# Designing a nanobody against TusB

Target, sulfurtransferase complex subunit TusB from Thalassotalea: MANLHIIRSSGFTHGKLQQCLATVIDDDAILLIDDGVYNLNHPELLKVIGSRPLFALEEHVIARGLTPSRSEVKYCDYNKFVALTLDADKVITWQ

Starting nanobody, numbered sequentially along the chain: QVQLQESGGGLVQPGGSLRLSCAASGSVDNILLMGWYRQAPGKQRELVAAIFYDGGTSYADSVKGRFTISRDNAKNTVYLQMNSLKPEDTAVYYCTAIIWGESARYWGQGTQVTVSS

In silico complex, binder last:
Amino acid sequence: MANLHIIRSSGFTHGKLQQCLATVIDDDAILLIDDGVYNLNHPELLKVIGSRPLFALEEHVIARGLTPSRSEVKYCDYNKFVALTLDADKVITWQ
Amino acid sequence: QVQLQESGGGLVQPGGSLRLSCAASGSVDNILLMGWYRQAPGKQRELVAAIFYDGGTSYADSVKGRFTISRDNAKNTVYLQMNSLKPEDTAVYYCTAIIWGESARYWGQGTQVTVSS
């Protein structure tokens, strides 16, 4: 039904966040992993926060010294990561 | 493309142990996760365990604490250590892989595990 967009890099150092945000349609979801979790503080993501499903892998957030505290974000474990991948029509990776 | 080769199934008594192996070949650098599904007669397939590109793991509630998934990166092989086996664990066990950017899963041929007195 909807696509899952996995962002693995920071919009502070790479252009993939902006490219992803320009590509998402309908009820597409975004999952932040690896350095992609730094986007939780990126102005371009914050402009649209709450407008679509937004997930972040909590283990990667904590490992990078970030606090998983944004109410608009669903912080997930690996079980949820598997479920998101299996439920999506396509998985599109931005890295 | 990824090819998956399973081994290690068999017949075991309740309380016993088995270790399943799944060797991956082909485009192994693009694997997001590898894991194990099982299907008992008359039931739908269920995910048993998965291991991710970064070493993270996921387990079904029914096997947590009894089964352990692990990976040998040098051999591109994933293992499922199954301890404290119960008759309810009887199923065909399939190795699976998901590739970055793909929705389709790759499947092995399956290996039978039978837990019976």

Every structure and outcome here is a computational prediction, not a laboratory measurement.

## 1. D54M+W100T

Q: If I introduce D54M+W100T, does predicted binding go down?

A: Yes, it drops sharply. In the binder's CDR2, Asp54 hydrogen-bonds to target His60 and Tyr78, and methionine loses those bonds. In CDR3, Trp100 lies against target Ile6, Arg8, Ile33 and Thr93, whereas the much smaller threonine meets only Gln95. Binder Tyr53 also stops packing against target Ile33 and Asp34. Either change could be responsible, and the starting sequence remains the working design.

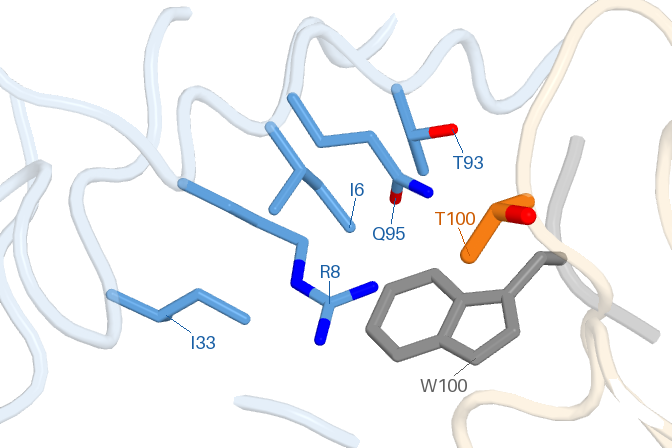
W100T beside target Ile6, Arg8, Ile33, Thr93 and Gln95, with the old side chain gray, the new one orange and target residues blue. In every panel, a dashed line is a polar contact in that particular model; the text counts only contacts that most of the models share.

## 2. L32G+T57L+S58G+R105Y

Q: How would you characterise the predicted effect of L32G+T57L+S58G+R105Y on binding?

A: Strongly unfavourable. Glycine at binder position 58 gives up serine's packing on target Tyr78 and Asn79 and its hydrogen bond to Asn79. Gly32 loses a faint CDR1 contact, and position 57 stays peripheral. Tyr105 keeps arginine's contact with target Leu86 and bonds to its backbone. The new glycines may loosen the loops, but no change is isolated, and none is kept.

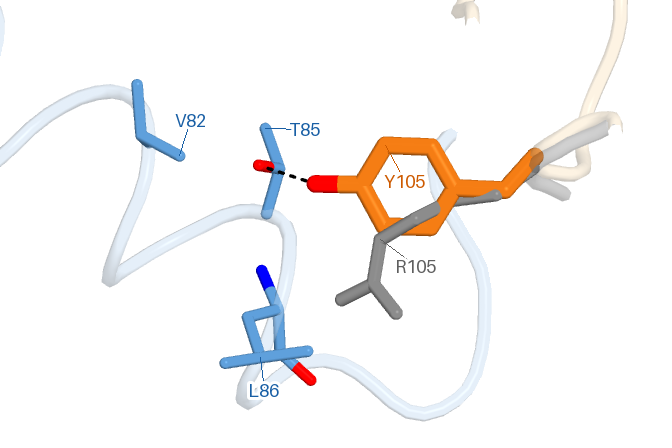
R105Y near target Val82, Thr85 and Leu86, with the old binder laid onto the new pose.

## 3. Y59L

Q: What is the predicted consequence of Y59L for target engagement?

A: Probably no change. Tyrosine and leucine at this CDR2 position both merely graze target Asn79, so the ring seems to contribute little. The working design keeps Tyr59.

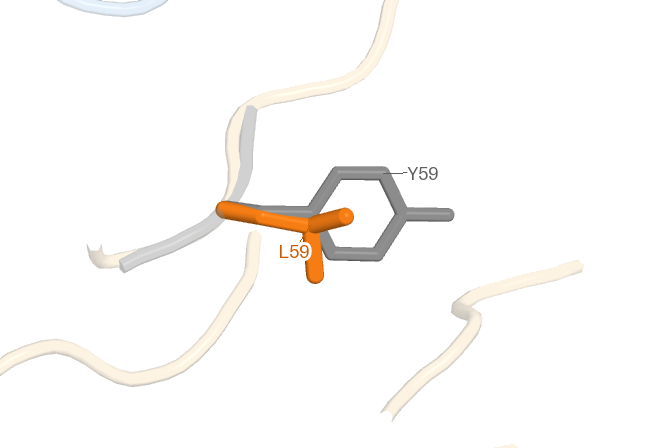
Y59L, with no target residue close enough to be drawn.

## 4. W100F

Q: If W100F were made, would you expect a stronger or weaker binder?

A: Stronger, by prediction. Phenylalanine no longer reaches target Ile6 but still packs against Arg8, Ile33 and Thr93. Nearby, binder Arg105 gains a hydrogen bond to the backbone of target Ala88. The smaller ring may fit more comfortably while still covering nonpolar surface. This mutant becomes the working design.

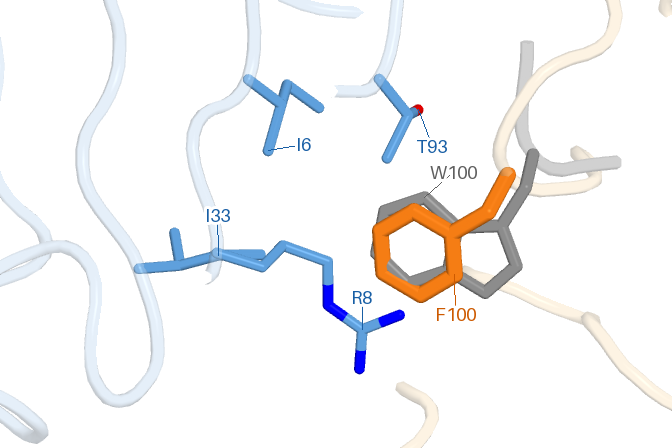
W100F with target Ile6, Arg8, Ile33 and Thr93.

## 5. S58A+E102D

Q: What happens to binding when the binder carries S58A+E102D?

A: Predicted binding improves. Ala58 cannot make serine's hydrogen bond to target Asn79, but it packs against both Tyr78 and Asn79, suggesting that a snug methyl group is enough here. In CDR3, Glu102 only brushes target Val91, and the shorter aspartate has no lasting contact. The benefit cannot be assigned to either change alone, and both are carried forward.

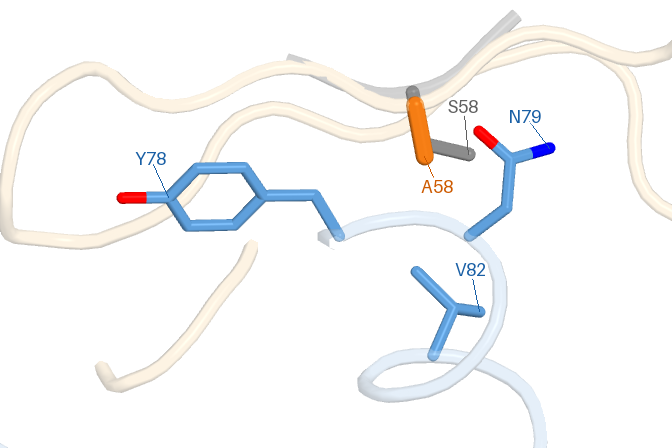
S58A with target Tyr78, Asn79 and Val82.

## 6. L33M+I98T

Q: True or false: compared with the working design, L33M+I98T changes predicted binding very little.

A: False; it deteriorates greatly. Binder Ile98, in CDR3, rests on Thr85 and Leu86 of a target helix, and the smaller, more polar threonine reaches neither steadily. Binder Leu33 has only a slight contact with Thr85 for methionine to lose. Lost hydrophobic packing at 98 is the likelier cause, though it is not tested alone. Both changes are dropped.

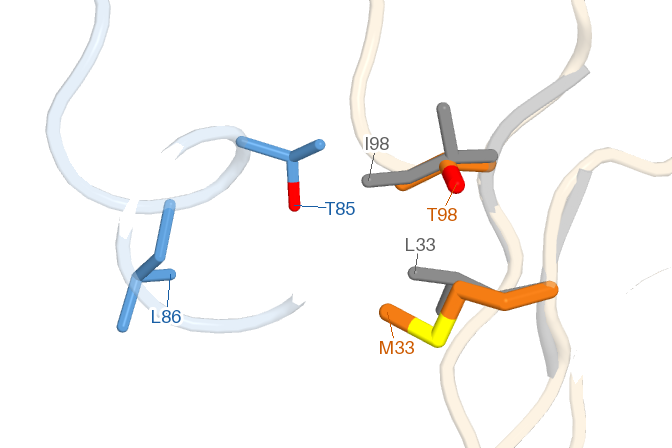
I98T and L33M with target Thr85 and Leu86.

## 7. Y53R+G56S+Y59P+G101N

Q: If I introduce Y53R+G56S+Y59P+G101N, is binding expected to go down?

A: Yes, steeply, and the mutant cannot be placed on the target with confidence. In the working design, Tyr53 packs on target Ile33 and Asp34 and hydrogen-bonds to Asp34, while the backbone of Tyr59 bonds to target Asn79. Arginine removes the ring at 53, proline removes the backbone NH at 59, and replacing the glycines may strain the loops. These are only possible causes, and the mutant is set aside.

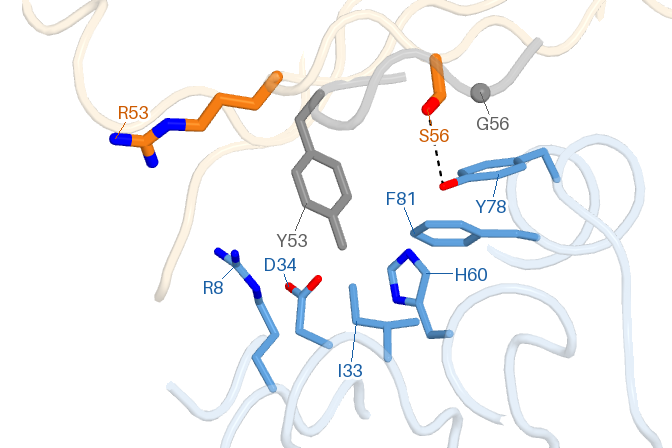
Y53R and G56S with target Arg8, Ile33, Asp34, His60, Tyr78 and Phe81.

## 8. F52Y

Q: How would you describe the modelled effect of F52Y on binding?

A: Very unfavourable. Binder Phe52, in CDR2, sits against target Tyr78, Phe81 and Val82, a hydrophobic helix face. Tyrosine keeps that packing and even adds hydrogen bonds to the backbone of Tyr78 and Val82, so the contacts alone do not explain the loss. Perhaps the hydroxyl crowds the site or is costly to bury. Phe52 stays.

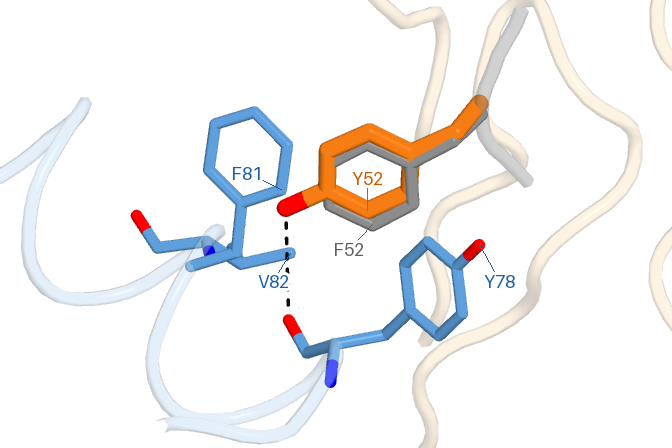
F52Y against target Tyr78, Phe81 and Val82.

## 9. Y59F

Q: What do you predict Y59F does to target engagement?

A: It probably leaves it unchanged. Binder position 59 hydrogen-bonds to target Asn79 through its backbone, which phenylalanine does equally well. As with leucine earlier, the side chain appears to matter little. The working design is unaltered.

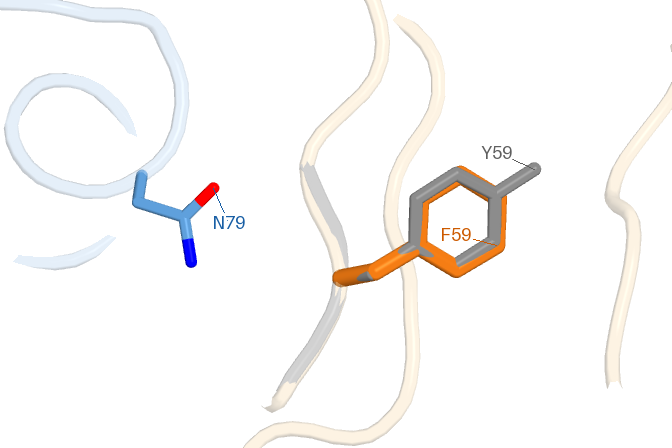
F59's side chain overlaid on the original in Y59F, beside target Asn79.

## 10. F100E

Q: Would F100E give a stronger or weaker binder in the prediction?

A: Much weaker. Glutamate forms a salt bridge with target Arg8 and still touches Thr93, but it loses the ring's packing on target Ile33. Binder Ile98 also slips off target Leu86. A charge pair apparently cannot replace aromatic cover of this partly nonpolar patch, so Phe100 is retained.

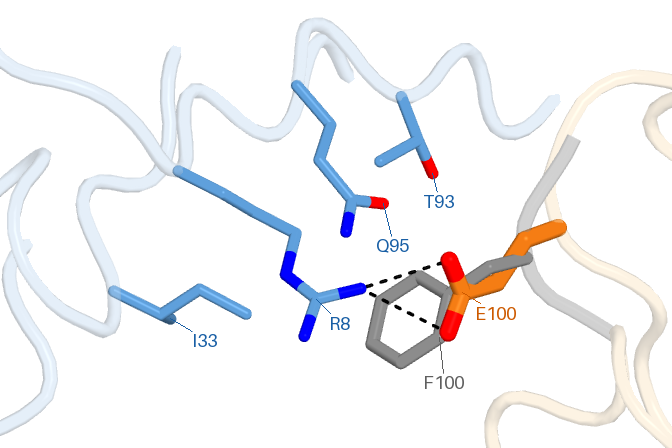
F100E with target Arg8, Ile33, Thr93 and Gln95.

## 11. L32I+G56L+T57I+R105S

Q: What becomes of binding when the binder carries L32I+G56L+T57I+R105S?

A: It is predicted to deteriorate badly, with no reliable bound arrangement emerging. In the working design, Leu32 packs on target Phe81, and Arg105 packs on Leu86 and bonds to the backbone of Thr85. Serine may be too small to cover Leu86, and extra bulk at 56 and 57, which only skim target Tyr78, may distort CDR2. The cause is unresolved, and nothing is kept.

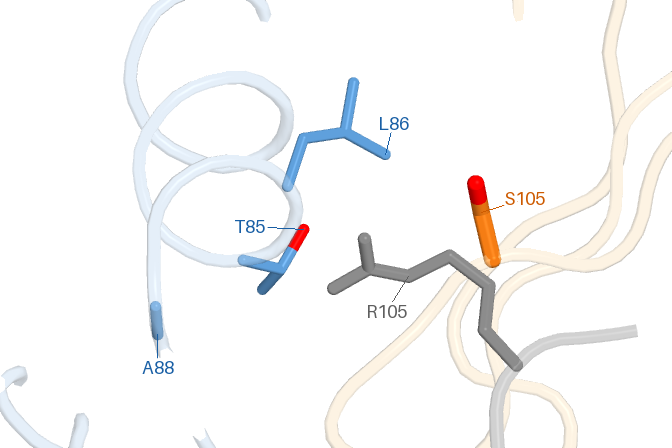
R105S with target Thr85, Leu86 and Ala88.

## 12. L33S+Y59N+I98V+G101K

Q: True or false: L33S+Y59N+I98V+G101K makes little difference to predicted binding.

A: False; it falls a long way. Val98, one carbon shorter than isoleucine, loses target Leu86 and hardly reaches Thr85. Asn59 preserves the backbone bond to target Asn79, Ser33 has no steady partner, and Lys101 only grazes target Val91. The result echoes the mutant containing I98T and suggests that 98 needs isoleucine's reach, although the other changes may contribute. The working design stands.

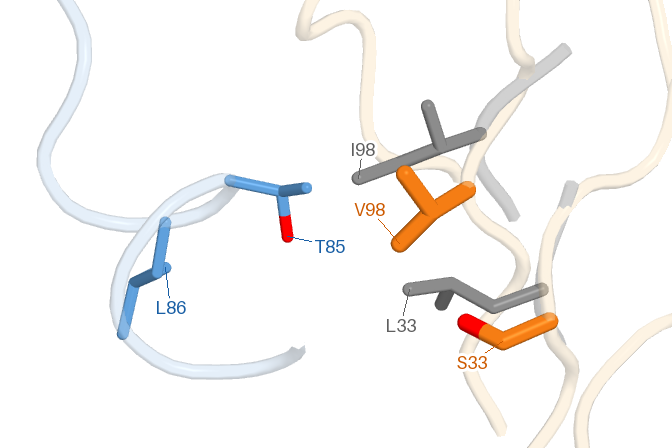
I98V and L33S with target Thr85 and Leu86.

## 13. L32M

Q: If I introduce L32M, does computed binding go down?

A: No, it holds steady. In CDR1, methionine keeps leucine's contact with target Phe81 and extends to Ile6 and Thr85. Either hydrophobic side chain seems to suit the spot, and the wider contact brings no clear gain. Leu32 stays in the working design.

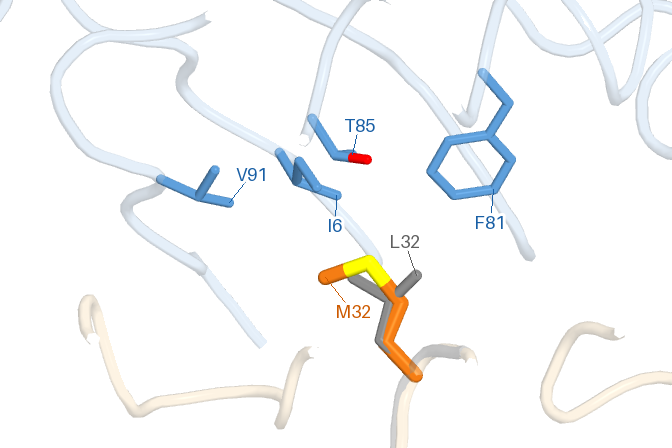
L32M with target Ile6, Phe81, Thr85 and Val91.

## 14. F52I+G56R

Q: How would you characterise the predicted effect of F52I+G56R?

A: Unfavourable: binding suffers. Ile52 touches the same target residues as phenylalanine, and Arg56 packs on target Tyr78 and forms a salt bridge with target Glu59. Some packing is gained elsewhere, but CDR2 seems to shift: binder Asp54 loses its bond to His60, Ala58 leaves Tyr78, and binder Tyr59 loses its backbone bond to Asn79. Either change might cause this, and neither is adopted.

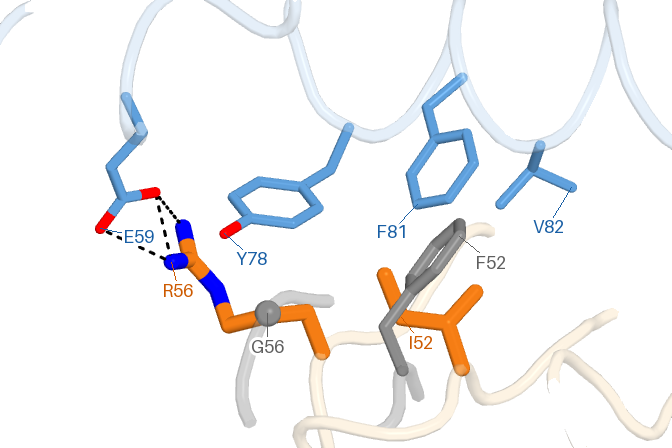
F52I and G56R with target Glu59, Tyr78, Phe81 and Val82.

## 15. L32M+S103E+A104H+R105P

Q: What consequence do you predict L32M+S103E+A104H+R105P has for target engagement?

A: Probably stronger engagement. Binder positions 103 and 104 previously have no steady contact. Now Glu103 packs on target Lys90 and pairs backbone to backbone with Val91 in a target strand, while His104 bonds to the backbone of Asp89. Pro105 gives up arginine's bond to Thr85 but still packs on Leu86, and it may stiffen the loop. Met32 touches target Ile6 and Phe81. Since L32M alone is neutral, the CDR3 changes as a group are the likelier source of the gain. All four enter the working design.

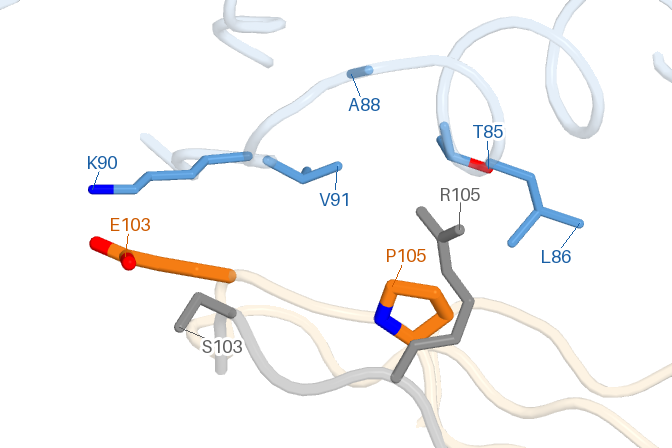
R105P and S103E with target Thr85, Leu86, Ala88, Lys90 and Val91.

## 16. L33Q+F100K

Q: If L33Q+F100K were made, would the modelled binder be stronger or weaker?

A: Far weaker. Lys100 leaves target Arg8, Ile33 and Thr93 and touches Gln95 instead, removing the ring and bringing a positive charge toward an arginine. Binder Gln33 trades packing on target Val82 for a hydrogen bond to Thr85, and binder Glu103 gains a salt bridge with Lys90. Earlier results point to the lost ring, though Gln33 may share the blame. The mutant is discarded.

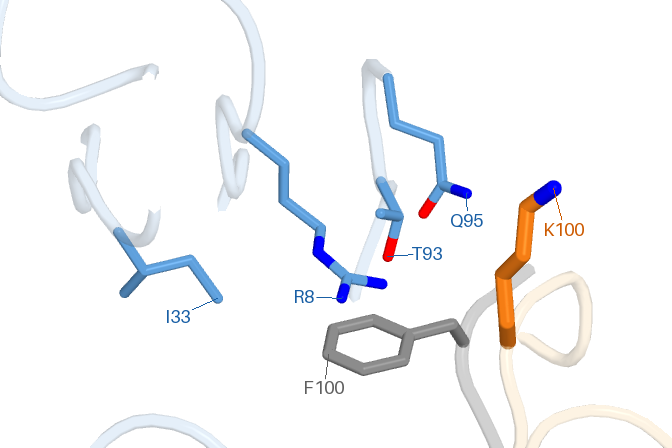
F100K with target Arg8, Ile33, Thr93 and Gln95.

## 17. L33S

Q: What happens to predicted binding when the binder carries L33S?

A: It stays about level. Serine loses leucine's packing on target Val82, and binder Ile98 loses contact with target Thr85, yet both seem dispensable in this design. That supports looking to the other changes to explain the earlier mutant containing L33S. The working design keeps Leu33.

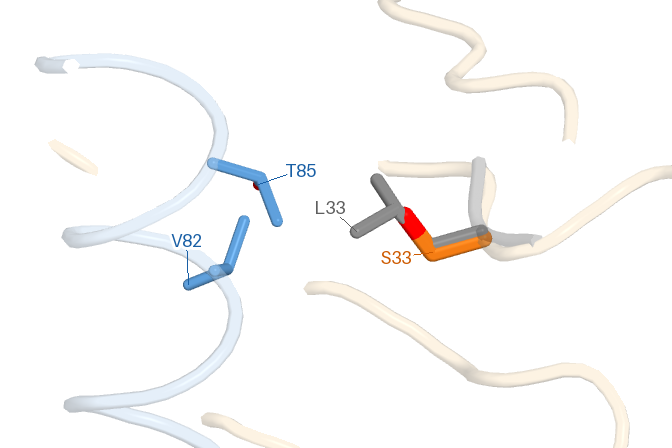
L33S with target Val82 and Thr85.

## 18. F52W

Q: True or false: compared with the working design, F52W changes predicted binding very little.

A: False; it deteriorates. Tryptophan packs on target Tyr78, Phe81 and Val82 just as phenylalanine does, so the contacts offer no explanation. Taken with the tyrosine and isoleucine mutants, the result suggests a site sensitive to exact shape. Phe52 remains.

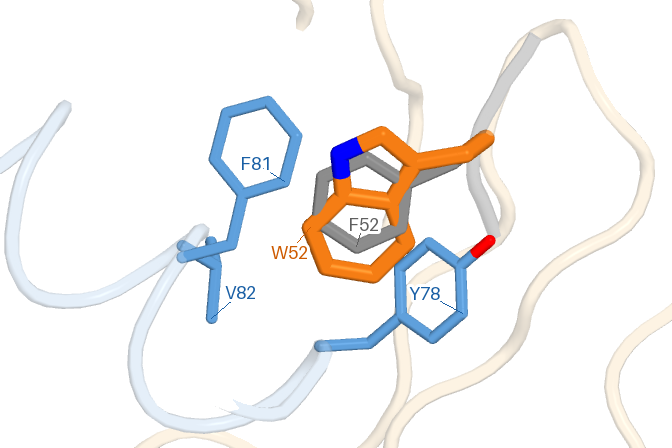
F52W against target Tyr78, Phe81 and Val82.

## The final design

The best design overall is mutant 15, which carries L32M+S58A+W100F+E102D+S103E+A104H+R105P relative to the start. It is predicted to bind far better than the starting nanobody, with a confidently modelled interface.

Final sequence: QVQLQESGGGLVQPGGSLRLSCAASGSVDNIMLMGWYRQAPGKQRELVAAIFYDGGTAYADSVKGRFTISRDNAKNTVYLQMNSLKPEDTAVYYCTAIIFGDEHPYWGQGTQVTVSS

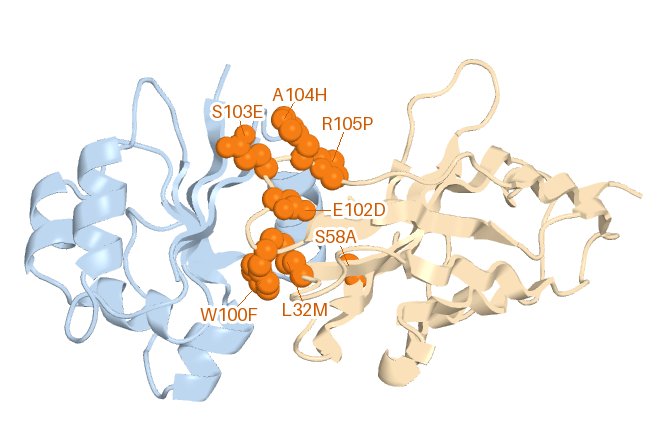
The whole final complex, with the target pale blue, the binder pale orange and side chains that differ from the start shown as orange spheres.

## What TusB wants from a binder

The predictions favour hydrophobic cover of the target helix running from Tyr78 to Leu86. Binder Phe52 fares best against Tyr78, Phe81 and Val82, and Ile98 appears to need its full length to reach Thr85 and Leu86. Framework residues Tyr37, Leu47 and Trp107 add packing but are never varied. Against target Arg8, Ile33 and Thr93, position 100 favours an aromatic ring, with phenylalanine ahead of tryptophan.

Around this core, the best design retains Tyr53 against target Asp34 and Asp54 against His60 and Tyr78, with a small alanine at 58. Glu103, His104 and Pro105 are favoured as a group, bonding to the backbone of target Asp89 and Val91 while covering Leu86. Binder positions 32, 33 and 59 tolerate the single changes tried.

The predictions argue against a hydroxyl or larger ring at 52 and a charge at 100. Less certainly, they disfavour shortening 98 or replacing Gly56. A new hydrogen bond or salt bridge is no guarantee of better predicted binding when it disturbs a well-fitted hydrophobic contact.